The starting design is an antibody Fv modelled against the DNA polymerase beta domain protein region from Thermoprotei.

Target sequence: MARLIREWRMWSRRVAEAAEKVLGECKVYVFGSVAEGRATGGSDVDILIVSKNTPSRARDRWELIARIEEEAGLPLFHPYQIHLVNNEEAKWYYKHIRKKIQINTSHQPQKA

Starting design: VH: QVQLQESGPGLVKPSQTLSLTCSFSGFSLSTGGREVGWIRQPSGKGLEWLAHIKSFFEKIYNPSLKSRLTISKDTSKNQVSLKITSVTAADTAVYFCAHRDNNRGSFDYWGQGTLVTVSS VL: DIQMTQSTSSLSASVGDRVTITCRASQSIIMDLNWYQQKPGKAVKLLIYYTDILQSGVPSRFSGSGSGTDYTLTISSLQQEDFATYFCQQSLGPPYTFGQGTKLEIK

Modelled complex:
Amino acid sequence: MARLIREWRMWSRRVAEAAEKVLGECKVYVFGSVAEGRATGGSDVDILIVSKNTPSRARDRWELIARIEEEAGLPLFHPYQIHLVNNEEAKWYYKHIRKKIQINTSHQPQKA
Amino acid sequence: QVQLQESGPGLVKPSQTLSLTCSFSGFSLSTGGREVGWIRQPSGKGLEWLAHIKSFFEKIYNPSLKSRLTISKDTSKNQVSLKITSVTAADTAVYFCAHRDNNRGSFDYWGQGTLVTVSS
Amino acid sequence: DIQMTQSTSSLSASVGDRVTITCRASQSIIMDLNWYQQKPGKAVKLLIYYTDILQSGVPSRFSGSGSGTDYTLTISSLQQEDFATYFCQQSLGPPYTFGQGTKLEIK
């Protein structure tokens, strides 16, 4: 199974780049067993996306998560659990996460 | 189609270990995003989450009970087991196993439940 | 621990009524709230996850709403088969706690 999990750095970067396309400026973290170095080939990869553009309605968030998964190229069944929150809600995660790894987005050089 | 069925001893004496088995079909715990959990319900009361086991070996326990709980799986048999040590009358309940979809964070398919009575 | 409170334990209604069941969390649960239906002799059934997303096969007369600490389940036109006990459950963090349940009875 393990390929989606072993390649978590590549896939989480694709998710972060997709999130930036869909939401604009955002912060993306991996947390849970992957970030704590306990992951196995069947572990989940927990991803936290924090954006001031996170909508207030649950259905709208779910639709954006689906768009992010599609843009990242994730298959229908995958081990990535994506949590989309605003800045206030992120405080709960920051308080309760033992370790998080911020995923820096790659960027295309600006064309002059 | 997803189906789960609990089996247990029916009657257990105080201080003994309660062992439960969940047999399931229609999915496998060898792939990510799928989990099996245990929830119990004392007669006429609410639901209490006990534990769940994720694909492979990750396990999550209710902190109030974790010293007495052991969850395990046999992937080749499509079975998940729960043990509760040092039982008392407070452990009398209907015990359910349920499939959990990790992406949705919900128990979307449940077994019918099995009654366990702790009595001298 | 996050405590889930359903202030109404029992509710009487007639077929065709609009019914609302409420659930309050002891802290914000960031819309990570599920609703379940339990009938005697039948498996517990997931109705709604993540506040307002209907599980596949659940009739559209069921809907959910809420944010922060306050959540509701609504049945827009009650049917005979909807008489059951309804539980909310938070999935933000362990222990994954349930409300005490609201039993919906025939008037």

Every structure and binding effect described here is a computational prediction, not a measurement. H: and L: mark the binder's heavy and light chains, target residues have no prefix, and numbering is sequential along each chain.

The light chain lies across helical target residues, including Ala58, Arg61, Trp62 and Trp92. The heavy chain meets the loop around Gly42 and Asp44 and reaches Gln81 and Trp62. Each design is made from, and compared with, the best so far, called the incumbent.

## Design 1

How would L:D32Y change the binder's predicted engagement with the target?

Result: It strengthens engagement greatly. In CDR-L1, L:Asp32 has no stable partner, whereas L:Tyr32 hydrogen-bonds to His83 and Tyr93. The longer side chain probably spans a gap that aspartate cannot. L:Asp52 also gains a salt bridge with Arg59. This design becomes the incumbent.

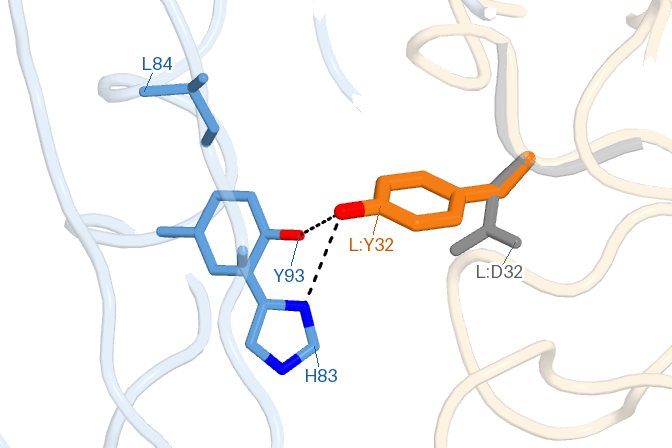
L:D32Y near His83, Leu84 and Tyr93, with the old side chain gray, the new one orange and target residues blue. Here and below, any dashes link polar atoms that lie close in one sampled model; the text follows the consensus of the predictions, so the two can differ.

## Design 2

Say we engineer L:M31V into the binder. Gain, loss, or no real change in predicted binding?

Result: Gain. Valine touches Ala58 and Arg61 from CDR-L1, just as methionine does. Nearby, L:Ile30 now reaches Val85 and L:Tyr50 reaches Arg61, although L:Asp52 loses its salt bridge. The compact side chain may let its neighbours settle closer. The mutation is carried forward.

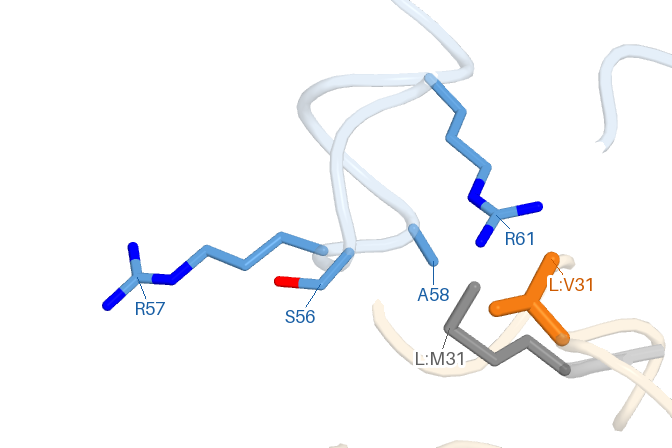
L:M31V beside Ser56, Arg57, Ala58 and Arg61.

## Design 3

True or false: H:G32S weakens modelled binding.

Result: False; binding barely shifts. H:Gly32 in CDR-H1 only grazes Gly42, while serine hydrogen-bonds to the Ser43 backbone and rests against Pro79. H:Glu58 loses contact with Ser43, perhaps offsetting those additions. The incumbent stays.

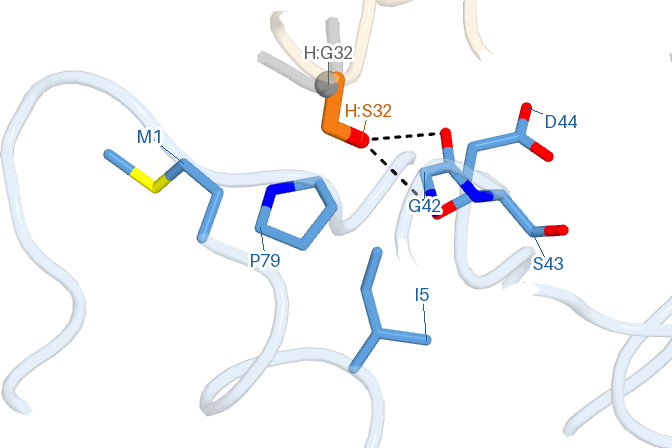
H:G32S among Gly42, Ser43, Asp44 and Pro79.

## Design 4

Which direction does predicted binding move with H:F56D + H:N103R?

Result: Upward. In CDR-H2, H:Phe56 lies against Gly41 and Gly42; aspartate instead touches Gly42 and hydrogen-bonds to Ser43, which H:Glu58 no longer contacts. In CDR-H3, H:Asn103 merely brushes Trp62, His78, Tyr80 and Gln81, whereas arginine forms a salt bridge with Glu69. Both mutations plausibly suit their polar surroundings, but neither can be credited separately. Both join the incumbent.

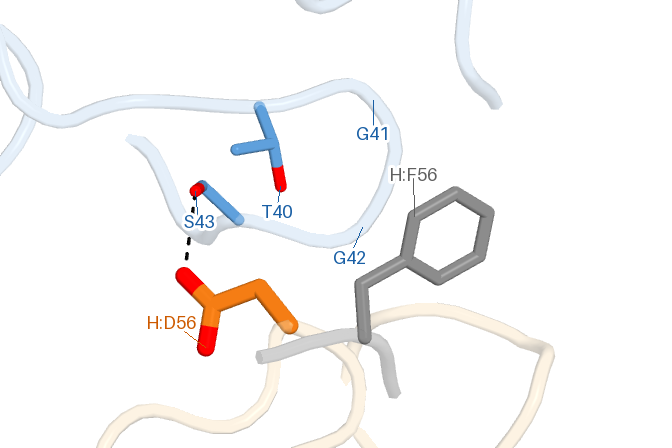
H:F56D beside the target loop from Thr40 to Ser43.

## Design 5

Does H:D56S + H:N102E raise computed binding?

Result: It doesn't; binding is about flat. H:Ser56 keeps the Gly42 contact but gives up the hydrogen bond to Ser43. In CDR-H3, H:Glu102 touches Asp44 and Gln81, but loses asparagine's hydrogen bond to Asp44 and puts negative charge near Asp44 and Asp46. These changes look unfavorable, so the contacts do not explain the tolerance. Neither mutation is kept.

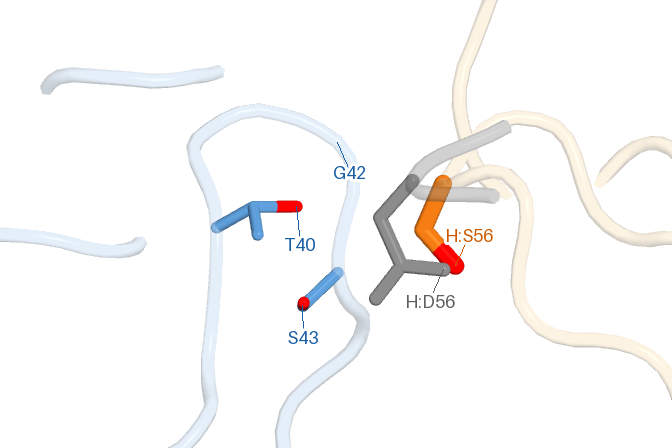
H:D56S near Thr40, Gly42 and Ser43.

## Design 6

Would H:R103L be a gain or a loss for predicted binding?

Result: Neither one. Leucine trades the salt bridge with Glu69 for contact with Gln81. The charge pair therefore seems dispensable, possibly because the new packing compensates. The incumbent retains arginine.

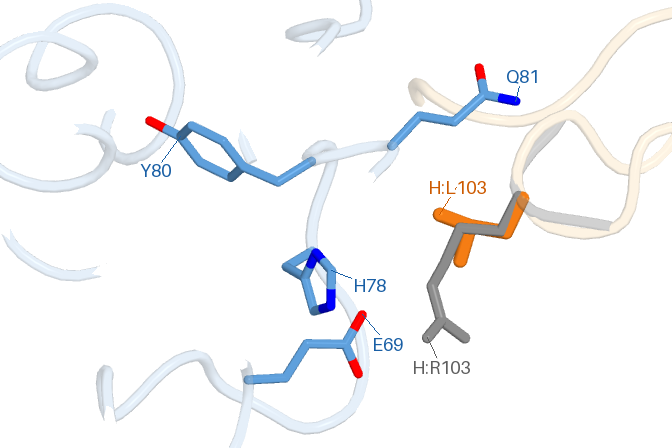
H:R103L with Glu69, His78, Tyr80 and Gln81.

## Design 7

How would H:G32S change modelled engagement in the present incumbent?

Result: It leaves engagement essentially unchanged. Glycine skims Met1 and Gly42, while serine hydrogen-bonds to Asp44 and the Ser43 backbone. H:Ser55 also bonds to the Gly42 backbone. Such bonds may only repay the cost of displacing water. The mutation is not kept.

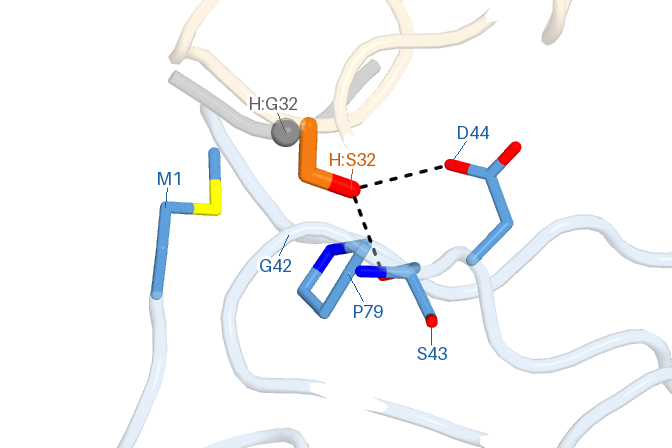
H:G32S near Met1, Gly42, Ser43, Asp44 and Pro79.

## Design 8

Say we introduce H:G33S. Gain, loss, or no real change in expected binding?

Result: No real change. This CDR-H1 glycine makes only glancing contact with Asp44, and serine finds no lasting partner, suggesting that the position contributes little. The incumbent stands.

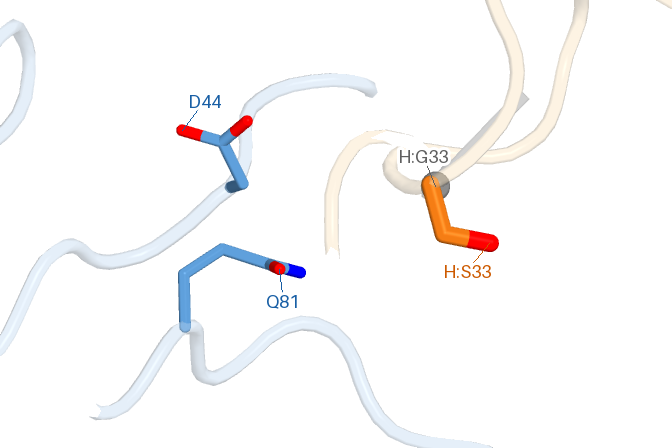
H:G33S with Asp44 and Gln81.

## Design 9

True or false: L:Y50L makes the Fv a weaker predicted binder.

Result: True, it becomes weaker. L:Tyr50 in CDR-L2 spans Ala58, Arg61 and Trp62, but leucine reaches only Trp62. H:Arg104 also parts from Trp62, L:Ile30 from Val85, and L:Tyr32 loses its hydrogen bond to His83. The broad ring apparently both covers this helix and supports surrounding contacts. Tyrosine stays.

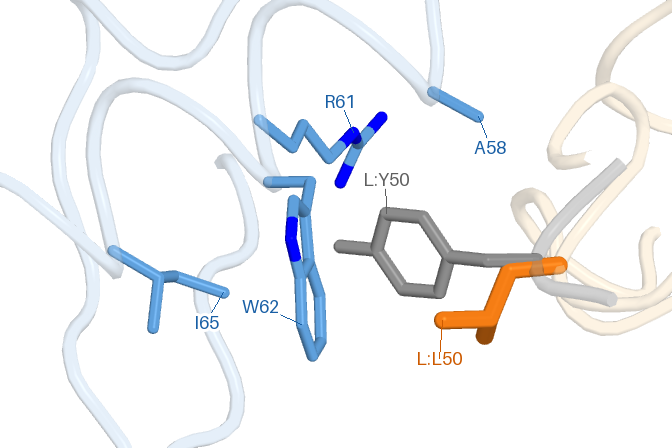
L:Y50L facing Ala58, Arg61, Trp62 and Ile65.

## Design 10

Which way does computed binding move with H:G32S + L:V31D?

Result: Downward. H:Ser32 again bonds to Ser43 and Asp44. L:Asp31 keeps valine's Ala58 contact and forms a salt bridge with Arg61, but sits near the like-charged Glu89, while L:Ile30 loses Val85. Since H:G32S alone is neutral, the aspartate is the likelier cause. The incumbent is unchanged.

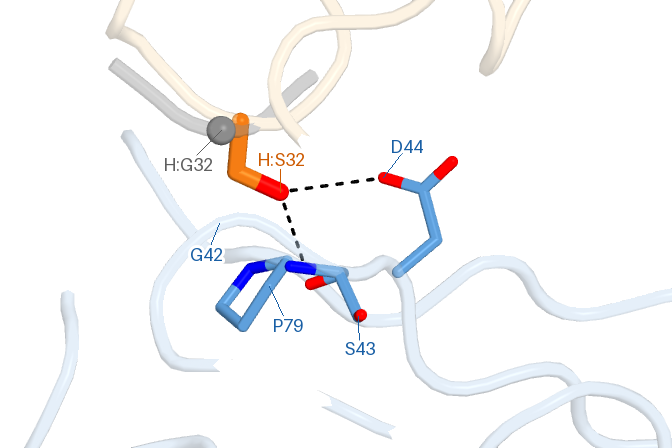
H:G32S alongside Gly42, Ser43, Asp44 and Pro79.

## Design 11

Does L:I30N raise predicted binding?

Result: It doesn't; it lowers it. Isoleucine in CDR-L1 rests against both Val85 and Glu89, whereas asparagine retains only Glu89. A polar amide is probably a poor substitute for hydrocarbon beside Val85. Isoleucine is retained.

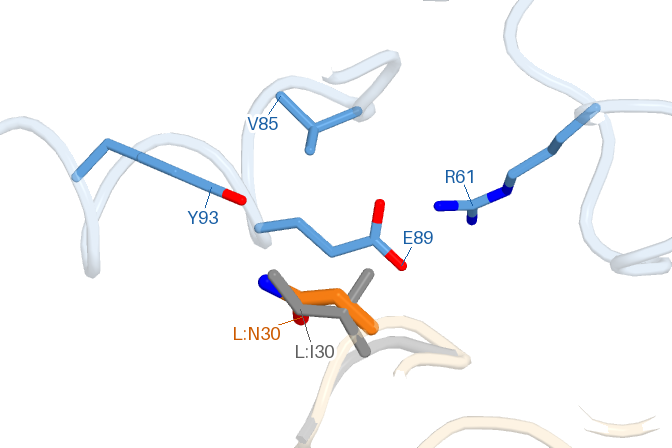
L:I30N among Arg61, Val85, Glu89 and Tyr93.

## Design 12

Would H:N102Q be a gain or a loss for modelled binding?

Result: Neither one. Glutamine preserves the hydrogen bond to Asp44, lies against Asp44 and Gln81, and bonds to Gln81 through its backbone. The site seems to accommodate a longer amide without rewarding it. The incumbent keeps asparagine.

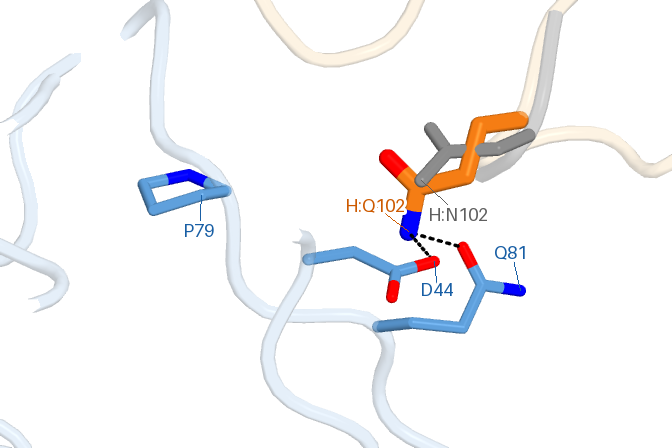
H:N102Q near Asp44, Pro79 and Gln81.

## Design 13

How would L:V31D alone change predicted engagement?

Result: It weakens engagement greatly. Aspartate still touches Ala58 and replaces valine's packing against Arg61 with a salt bridge, but L:Ile30 again loses Val85. Partly burying a charge here may cost more than the pairing returns. Valine stays.

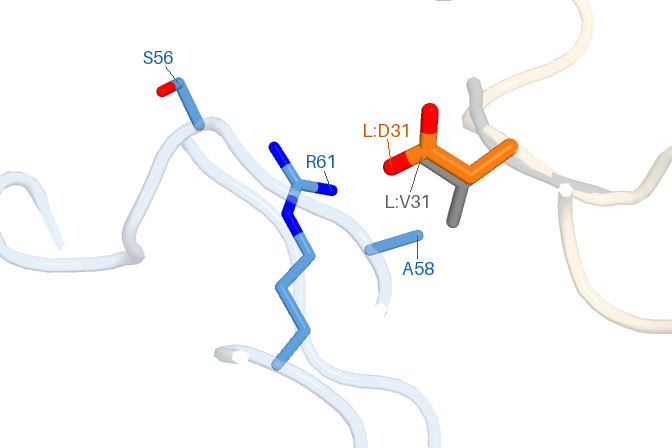
L:V31D beside Ser56, Ala58 and Arg61.

## Design 14

Say we build in L:Y49F + L:Y50R. Gain, loss, or no real change in computed binding?

Result: Loss. The framework residue L:Phe49 maintains tyrosine's contact with Trp62. L:Arg50 also meets Trp62 but gives up Ala58 and Arg61, while L:Ile30 loses Val85 and L:Ile53 loses Arg59. The contacts point toward L:Y50R, though this pair cannot establish that. Neither mutation is kept.

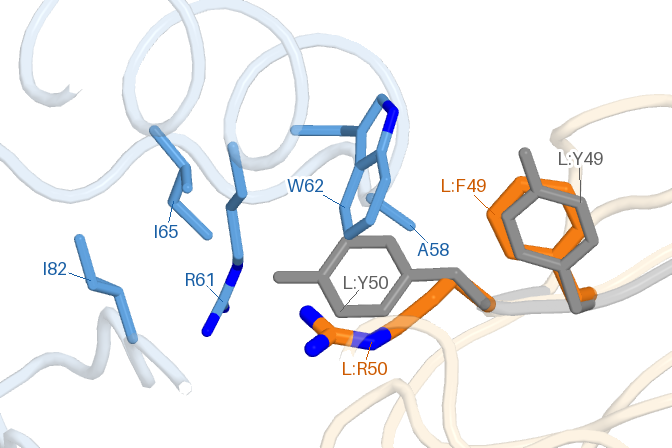
L:Y49F + L:Y50R with Ala58, Arg61, Trp62, Ile65 and Ile82.

## Design 15

True or false: H:E58D + L:L92Y weakens expected binding.

Result: True, and by a large margin. H:Asp58 in CDR-H2 preserves glutamate's salt bridge with Arg38, and L:Tyr92 in CDR-L3 meets Trp92 as leucine does. L:Ile30 loses Val85. A shorter acid or a bulkier ring could strain the fit, but the contacts explain neither the size of the drop nor which mutation causes it. The incumbent stands.

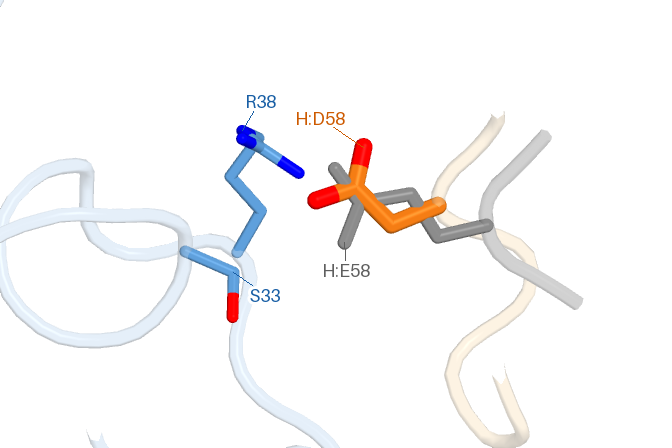
H:E58D near Ser33 and Arg38.

## Design 16

Which direction does modelled binding take with L:I30L + L:Y50W?

Result: Steeply downward. L:Leu30 keeps Glu89 but misses Val85. L:Trp50 retains tyrosine's partners and adds Ile65, yet L:Tyr49 loses Trp62, L:Thr51 loses Ala58, and L:Tyr32 no longer bonds to His83. The larger ring may displace its neighbours, and leucine's different branching may also matter. Both mutations are set aside.

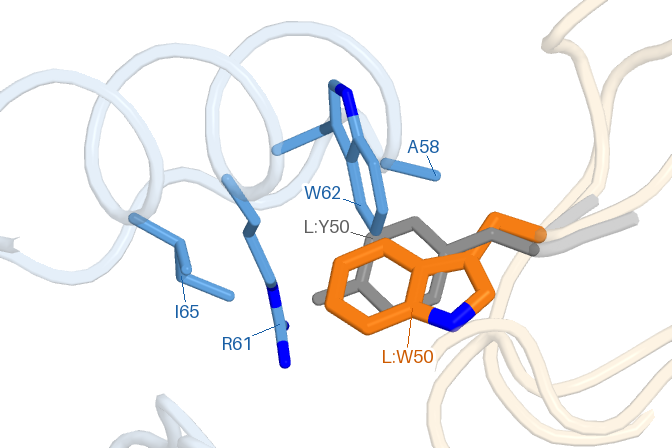
L:Y50W facing Ala58, Arg61, Trp62 and Ile65.

## Design 17

Does L:Y50R by itself raise predicted binding?

Result: It doesn't; it lowers it. Of tyrosine's partners, arginine keeps only Trp62. L:Ile30 loses Val85, L:Tyr49 loses Trp62, and L:Tyr32 loses its bond to His83. A flexible cation probably fits poorly beside Arg61, and this mutation could account for the loss in design 14. The incumbent stays.

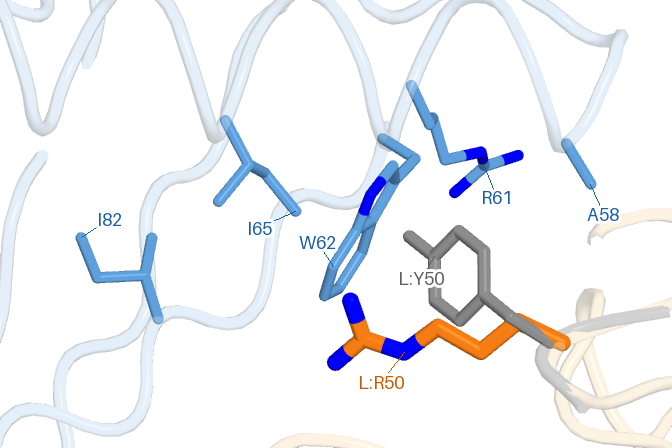
L:Y50R with Ala58, Arg61, Trp62, Ile65 and Ile82.

## Design 18

Would L:L92Q be a gain or a loss for computed binding?

Result: A loss. Glutamine still touches Trp92, but its polar amide likely suits the indole surface less well than leucine does. L:Ile30 also slips away from Val85. Leucine is retained.

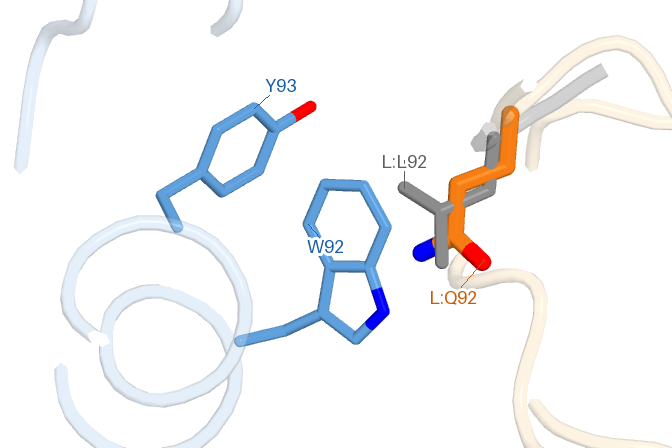
L:L92Q beside Trp92 and Tyr93.

## Which design ranks highest?

Design 4, carrying L:D32Y + L:M31V + H:F56D + H:N103R, is the final incumbent. Its predicted binding is far better than the starting design's, and its interface is modelled with confidence.

Final design: VH: QVQLQESGPGLVKPSQTLSLTCSFSGFSLSTGGREVGWIRQPSGKGLEWLAHIKSDFEKIYNPSLKSRLTISKDTSKNQVSLKITSVTAADTAVYFCAHRDNRRGSFDYWGQGTLVTVSS VL: DIQMTQSTSSLSASVGDRVTITCRASQSIIVYLNWYQQKPGKAVKLLIYYTDILQSGVPSRFSGSGSGTDYTLTISSLQQEDFATYFCQQSLGPPYTFGQGTKLEIK

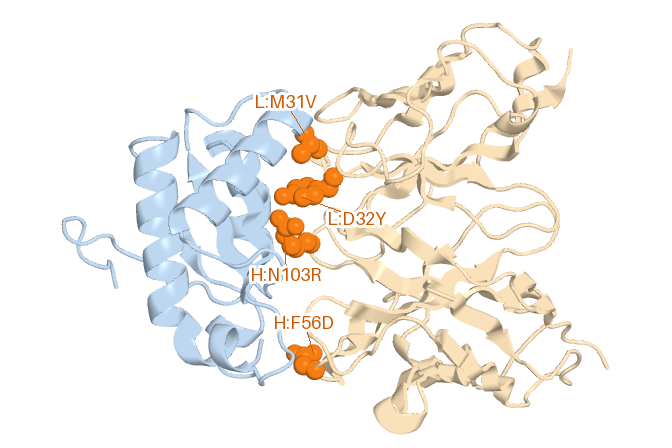
The final complex, with the target pale blue, the binder pale orange and side chains that differ from the start as orange spheres.

## What does this target want from a binder?

The predictions favor a closely fitted light chain: tyrosine at L:32 to hydrogen-bond with His83 and Tyr93, compact nonpolar valine at L:31, and tyrosine at L:50 across Ala58, Arg61 and Trp62. They also favor aliphatic side chains at L:92, against Trp92, and at L:30, against Val85. Every design that falls below the incumbent loses that Val85 contact, so it may signal good overall seating.

On the heavy chain, the predictions favor H:Asp56 and H:Arg103 taken together, but tolerate alternatives there and at H:102. Extra hydrogen bonds from H:32 to the Ser43–Asp44 loop bring no clear benefit.

They disfavor aspartate at L:31 despite its salt bridge, polar amides at L:30 or L:92, and leucine or arginine at L:50. Bulkier residues at L:50 and L:92 also warrant caution, although they appear only alongside other mutations.